The target was a GST N-terminal domain-containing protein from Oceanospirillaceae, of which the sequence here may be a single domain. Its binding site combined the end of a helix, the loop following it, and a nearby strand leading into another loop and helix.

Target sequence: MKYALYYYDSCPFCQRVLRVLPNVNVPVEKRNVAQHAHFRNEQYAATHRTTVPCLLIEDGDQQQWMFESADIIRYLQTL

Starting nanobody (VHH): EVQLVESGGGLVQAGGSLRLSCAASGFTFSDYIDYWYRQAPGKQRVVVASIKSDGDIYYSNSVKGRFTISRDNAKNTVYLQMNSLKPEDTAVYYCARARVLRNVIRIHWGQGTQVTVSS

Predicted complex (target, then binder):
Amino acid sequence: MKYALYYYDSCPFCQRVLRVLPNVNVPVEKRNVAQHAHFRNEQYAATHRTTVPCLLIEDGDQQQWMFESADIIRYLQTL
Amino acid sequence: EVQLVESGGGLVQAGGSLRLSCAASGFTFSDYIDYWYRQAPGKQRVVVASIKSDGDIYYSNSVKGRFTISRDNAKNTVYLQMNSLKPEDTAVYYCARARVLRNVIRIHWGQGTQVTVSS
């Protein structure tokens, strides 16, 4: 299982997720879409959406993209 | 259970064309995305093109203007028309379909079809 959070720093909903990360027991890669255009392109290619925060969940060849900070926080807290 | 079967791959000379097909069996979702990914040897699988159920389309910069994604709803089939092929397009091509359910997008891949472009 690999986890990556798509975010930018000035986004208030992204900050809510970021504040939870120190208490999450798995590594979550941070992908800043404002600083790195290829992360923004990756998200749009897969989801046709540009909204953040967005959590990518990878399990081998399977991918799940999750939106909405409340849903993301709830998911991360189950780990 | 959605199954995806790719066909139409093969060997082609540079400058040539191929048309890939992806037959989907199972349900069509009301909100979904169809994709073509490719994976070159030693590289990660990347999106080449995708088409959302509302008709919104994405192309990677490397194929824009040369490849066309399309869908035939009556046949539940997605196509990738590949023109002006280059050796750099050599890869295993995978179709994929994502179910979009509220705030979650879950992607399922097919088995893949080999495309080899000779110089």

Numbering is sequential along each chain rather than by an antibody scheme. All complexes were modeled, and the binding outcomes were predicted from them, not measured.

At the start, the binder's CDR1 and CDR2 met target residues Tyr44 to His48, while CDR3 ran along the target strand, pairing backbone to backbone with Gln63, Trp65 and Phe67. Each substitution was made in the best binder so far, called the reference, and compared with it.

## Round 1: position 101

What p.Leu101Gly produced was tighter predicted binding, and the variant became the reference. This CDR3 leucine had no lasting target contact, whereas glycine hydrogen-bonded through its backbone to target Arg49, perhaps because the loop could bend more freely. Binder Asp56 added a backbone bond to target His48, while binder Ile107 and Trp109 lost contacts with target Gln63.

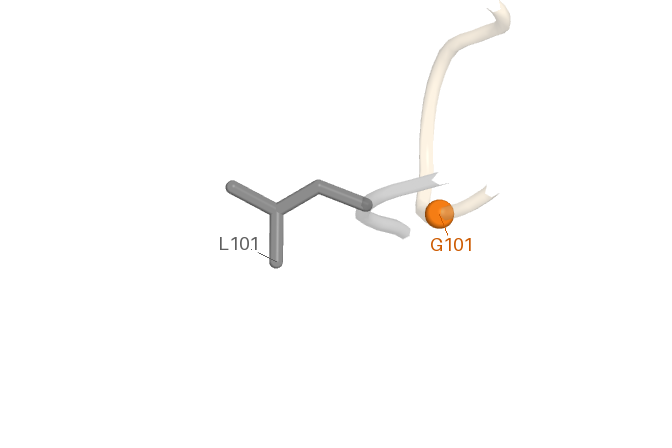
The site of p.Leu101Gly, old side chain gray and new orange; target residues, blue in close-ups, were too distant to draw. The close-ups each come from a single predicted structure, whose polar contacts are dashed; a bond that most other predictions lack is treated as absent in the text.

## Round 2: position 33

In the model, p.Ile33Ser appeared severely detrimental to binding. The CDR1 isoleucine had rested against target Thr47 and His48, and the small, polar serine held neither. Binder Ser50 and Asp56 also lost hydrogen bonds, suggesting that the isoleucine helped seat CDR2.

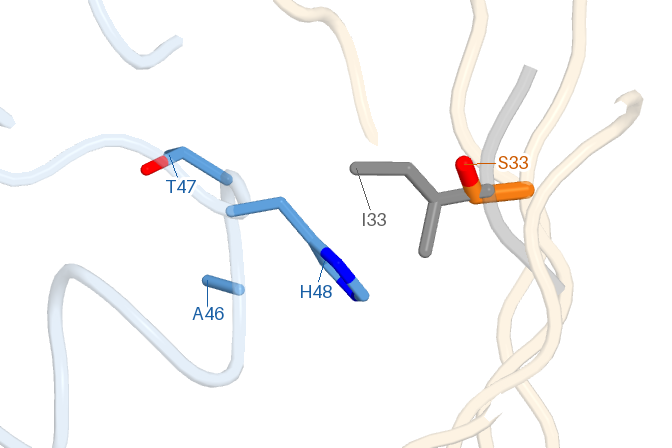
The p.Ile33Ser substitution beside target Ala46, Thr47 and His48.

## Round 3: position 35

Following p.Tyr35Asp, the binder was expected to bind far less tightly. The CDR1 tyrosine had covered target Ala46 and hydrogen-bonded to its backbone. A short carboxylate seems ill suited to either role, but the variant could not be placed reliably, so its contacts remained unknown.

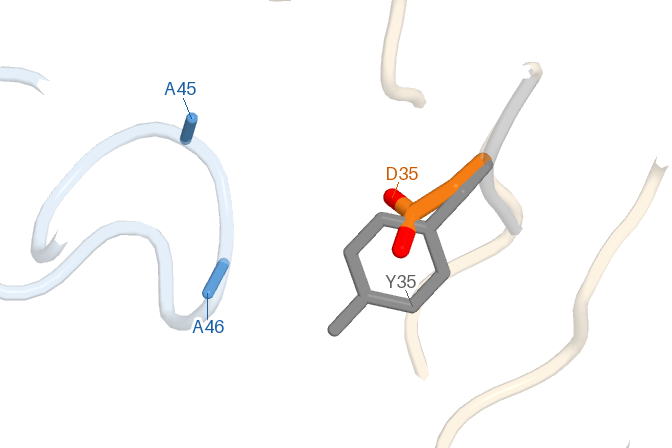
The p.Tyr35Asp variant laid onto the reference pose, near target Ala45 and Ala46.

## Round 4: position 58

Predicted affinity for p.Tyr58Arg: a steep decline from the reference. The CDR2 tyrosine had lain against target Tyr44 and Ala45. Arginine kept both contacts, reached target His48 and hydrogen-bonded to Tyr44, but binder Asp56 lost its own bond to Tyr44 and its backbone bond to His48. A flexible cation probably disturbed a network that the ring had supported.

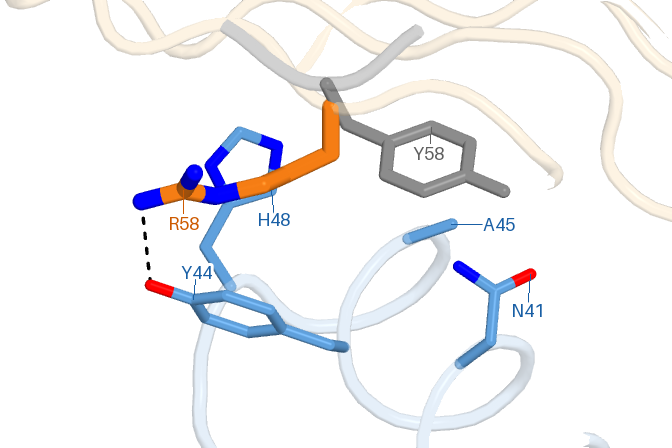
The p.Tyr58Arg substitution among target Asn41, Tyr44, Ala45 and His48.

## Round 5: position 56

What p.Asp56Ser produced was much weaker computed binding. In CDR2, aspartate had hydrogen-bonded to both target Tyr44 and His48 and nestled against the histidine. Serine retained only a bond to His48, and was probably too short to bridge the pair.

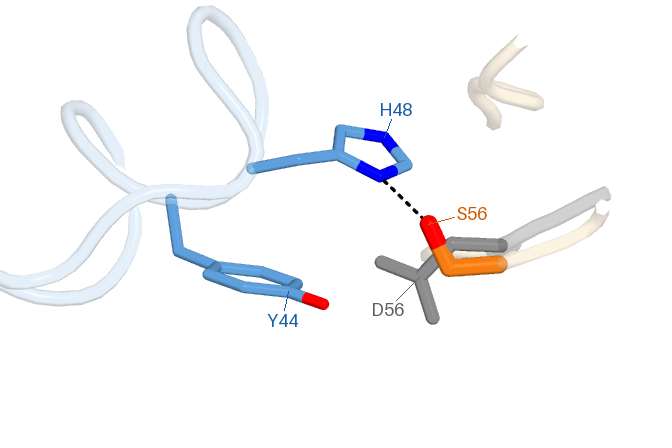
The p.Asp56Ser substitution with target Tyr44 and His48.

## Round 6: position 52

The substitution p.Lys52Arg appeared strongly detrimental to modeled binding. Both residues leaned on target His48 from CDR2, and CDR3 even gained contacts, so the contacts did not explain the loss. Conserving the positive charge was not enough.

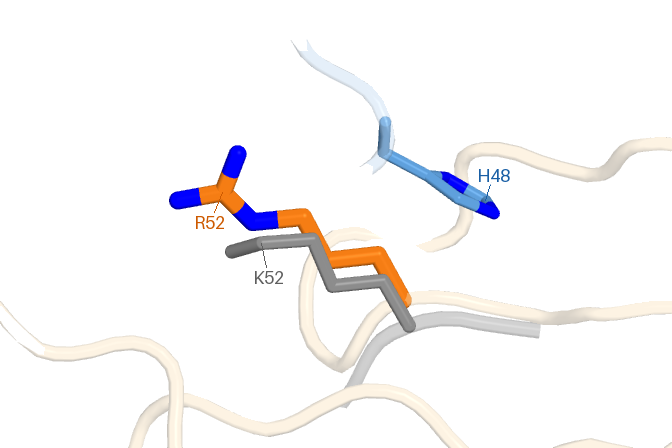
The p.Lys52Arg substitution next to target His48.

## Round 7: position 33

Following p.Ile33Thr, the binder was predicted to hold the target far less tightly. Like serine, threonine gave up the packing against target Thr47 and His48, and the same bonds from binder Ser50 and Asp56 disappeared. Branching alone apparently could not replace isoleucine's nonpolar bulk.

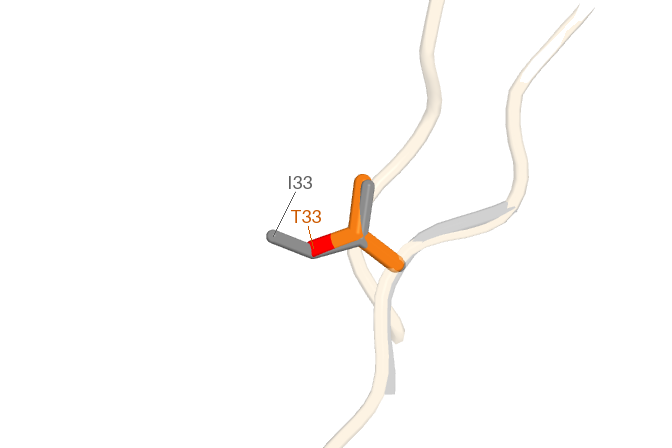
The site of p.Ile33Thr, with the old binder laid onto the new pose and no target residue near enough to draw.

## Round 8: position 106

Computed affinity for p.Arg106Thr: a decline from the reference. The CDR3 arginine had bonded to the backbone of target Asp61 and engaged target Gln63 through packing and hydrogen bonds, including backbone pairing. Threonine met target Gln64 instead, and the pairing passed to binder Ile107, suggesting that the loop had slipped along the strand. A salt bridge gained between binder Arg45 and target Asp61 did not compensate.

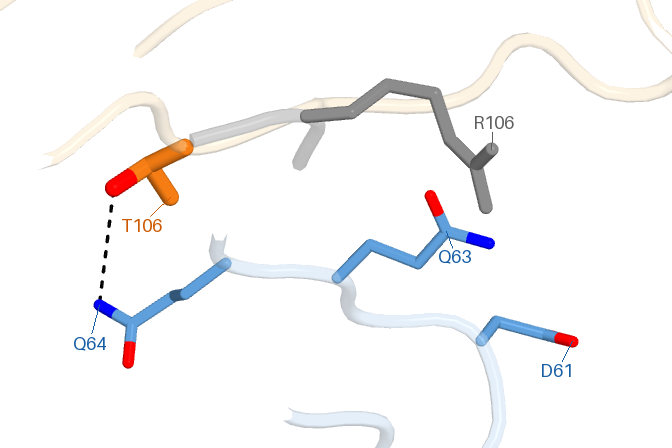
The p.Arg106Thr substitution alongside target Asp61, Gln63 and Gln64.

## Round 9: position 35

What p.Tyr35Leu produced was weaker predicted binding. Leucine still touched target Ala46 but could not hydrogen-bond to it, and binder Asp56 and Arg102 lost backbone bonds to the target. The decline was milder than with aspartate, suggesting that nonpolar packing supplied part of tyrosine's contribution.

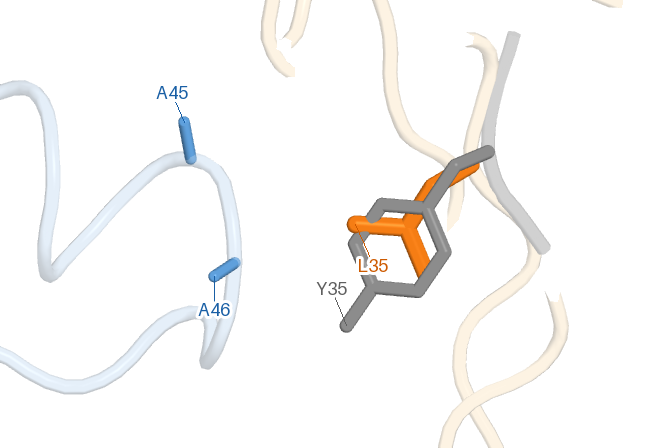
The p.Tyr35Leu substitution facing target Ala45 and Ala46.

## Round 10: position 58

In the prediction, p.Tyr58Thr appeared highly detrimental to binding. Threonine touched target Tyr44 and His48 but no longer Ala45, and binder Asp56 again lost its backbone bond to His48. Together with arginine, this pointed to a preference for a broad aromatic face against the helix.

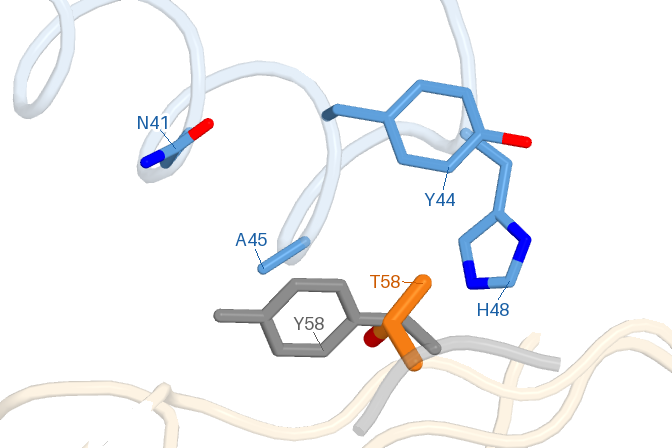
The p.Tyr58Thr substitution with target Asn41, Tyr44, Ala45 and His48.

## Round 11: position 106

Following p.Arg106Ile, the binder was expected to bind more tightly, and it became the reference. Isoleucine dropped arginine's side-chain hydrogen bonds but kept the packing and backbone pairing with target Gln63, while binder Arg45 formed its salt bridge to target Asp61. Threonine had also gained that bridge, so isoleucine's advantage may have lain in doing so without leaving Gln63.

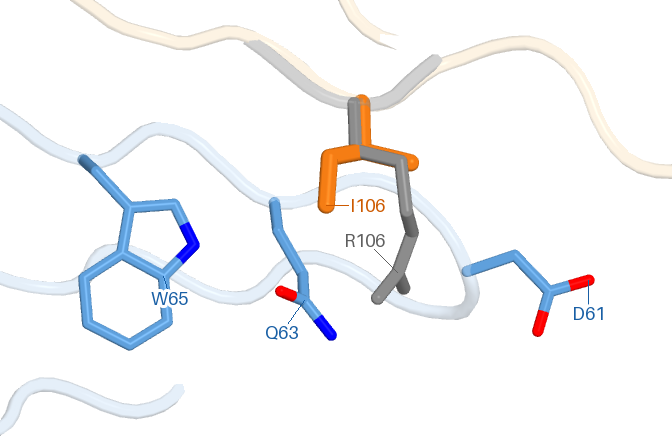
The p.Arg106Ile substitution near target Asp61, Gln63 and Trp65.

## Round 12: position 104

Modeled affinity for p.Val104Ile: a decline from the reference. The CDR3 valine had sat against target Thr47 and paired with the backbone of target Trp65. Isoleucine preserved both and added packing against target Arg49 and Trp65. No lost contact explained the result, although crowding was possible.

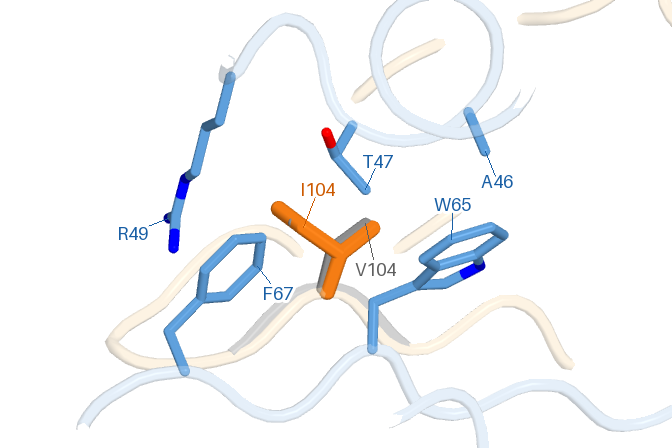
The p.Val104Ile substitution among target Thr47, Arg49, Trp65 and Phe67.

## Round 13: position 103

What p.Asn103Val produced was far weaker modeled binding. The CDR3 asparagine had contacted target Trp65 and Met66 and hydrogen-bonded to the backbone of target Phe67. Valine lay against target Gln64 and Met66 without that bond, probably removing an anchor for the loop. Binder Arg102 and Ile107 also lost contacts.

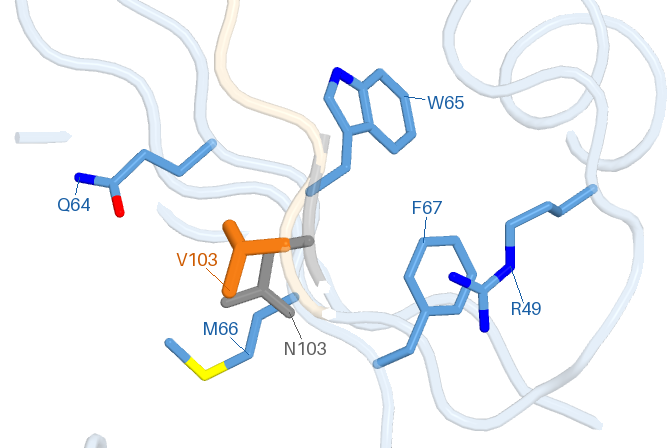
The p.Asn103Val substitution beside target Gln64, Trp65, Met66 and Phe67.

## Round 14: position 101

The substitution p.Gly101Trp appeared very damaging to predicted binding. The backbone bond to target Arg49 vanished, and the large ring found no stable contact in return. As with the original leucine, a side chain here seemed to hinder the backbone's approach.

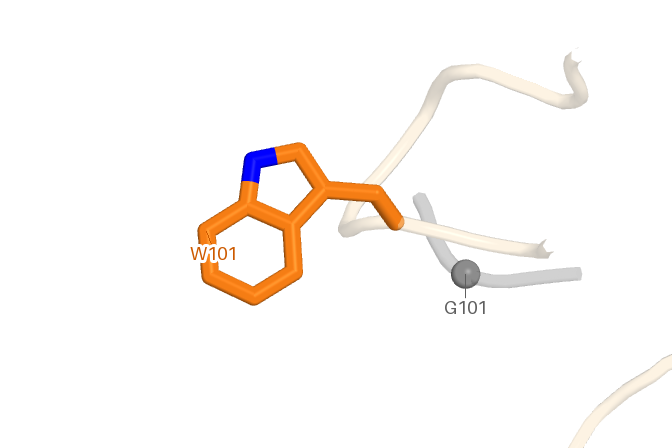
The site of p.Gly101Trp, with no target residue close enough to draw.

## Round 15: position 101

Following p.Gly101Gln, the binder was computed to bind much less tightly. Glutamine likewise lost the bond to target Arg49. Binder Asn103 rearranged its contacts, and binder Arg102 lost a salt bridge to target Asp71. Polar, aliphatic and aromatic residues had all trailed glycine, consistent with a need for backbone freedom.

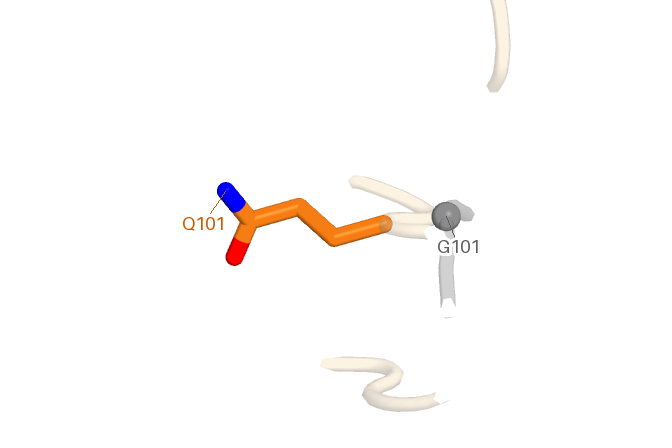
The site of p.Gly101Gln, with the target too distant to draw.

## Round 16: position 103

Predicted affinity for p.Asn103His: a decline from the reference. Histidine kept the bond to the backbone of target Phe67 and touched target Met66, Phe67 and Asp71, but left Trp65. Retaining that bond may explain why it cost less than valine, though the ring apparently fitted less well than asparagine's amide.

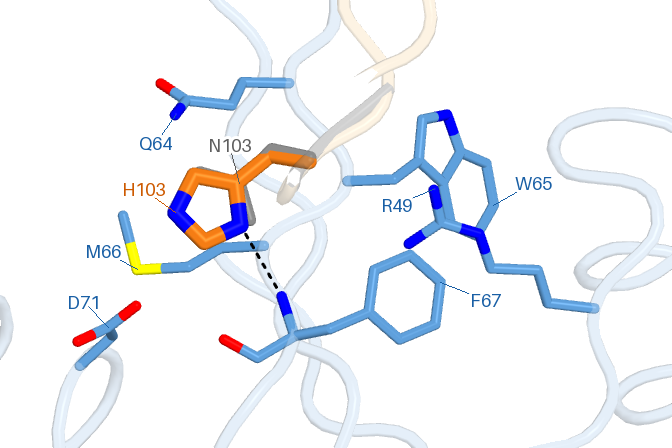
The p.Asn103His substitution near target Trp65, Met66, Phe67 and Asp71.

## Round 17: position 104

What p.Val104Glu produced was much weaker predicted binding. Glutamate hydrogen-bonded to target Gln64, abandoning both the packing against target Thr47 and the pairing with target Trp65. Binder Ile105 took over the Thr47 contact, and binder Arg102 lost its salt bridge. The loop plausibly shifted to keep a charge out of a snug site.

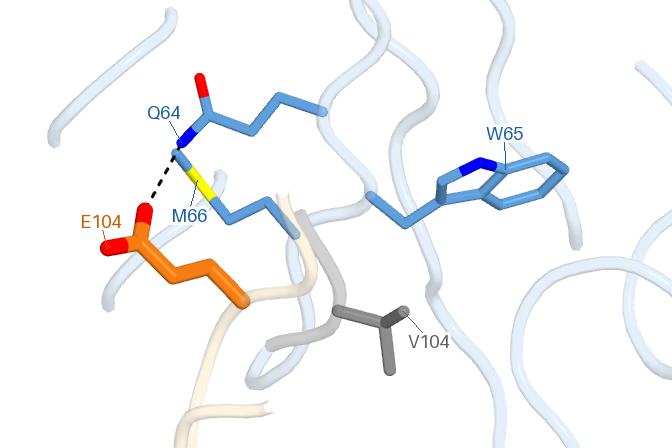
The p.Val104Glu substitution near target Gln64, Trp65 and Met66, with the old binder laid onto the new pose.

## Round 18: position 107

In the model, p.Ile107Ser appeared beneficial to binding, and the variant became the reference. The CDR3 isoleucine had packed against target Gln62, which serine only grazed. The contacts did not account for the gain, although a small polar residue may better suit this polar edge of the site.

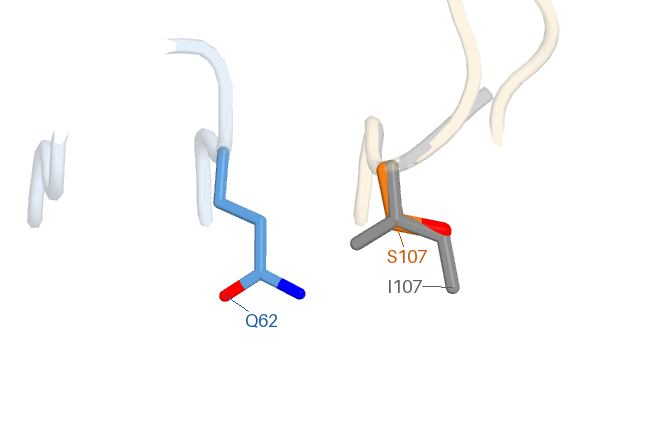
The p.Ile107Ser substitution next to target Gln62.

## The resulting design and the target's preferences

The best design carried p.Leu101Gly + p.Arg106Ile + p.Ile107Ser. Its predicted binding was far better than that of the starting nanobody, and its interface was modeled with confidence.

Final sequence: EVQLVESGGGLVQAGGSLRLSCAASGFTFSDYIDYWYRQAPGKQRVVVASIKSDGDIYYSNSVKGRFTISRDNAKNTVYLQMNSLKPEDTAVYYCARARVGRNVIISHWGQGTQVTVSS

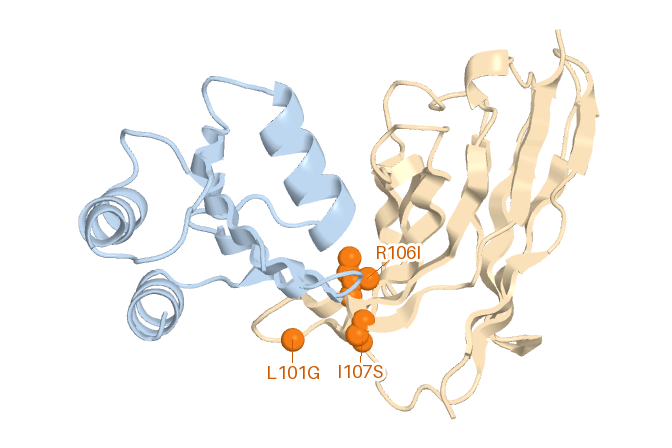
The final complex, target pale blue and binder pale orange, with side chains changed by p.Leu101Gly + p.Arg106Ile + p.Ile107Ser as orange spheres.

Around target Tyr44 to His48, the predictions favored keeping the binder's original residues: nonpolar bulk at Ile33, a ring with a hydrogen-bond donor at Tyr35, lysine at 52, a bridging carboxylate at Asp56 and an aromatic face at Tyr58.

In CDR3, they favored glycine at 101 for a backbone bond to target Arg49, a compact amide at 103 for the backbone of target Phe67, and valine at 104 and isoleucine at 106, paired with target Trp65 and Gln63 respectively. Serine was preferred to isoleucine at 107. Binder Arg45 and Arg102 flanked this stretch with salt bridges to target Asp61 and Asp71.

The predictions disfavored smaller residues at binder positions 33, 35, 56 and 58, arginine at 52 or 58, every side chain tried at 101, valine or histidine at 103, extra bulk or negative charge at 104, and threonine at 106. They generally favored a close fit and preserved backbone pairing over additional contacts.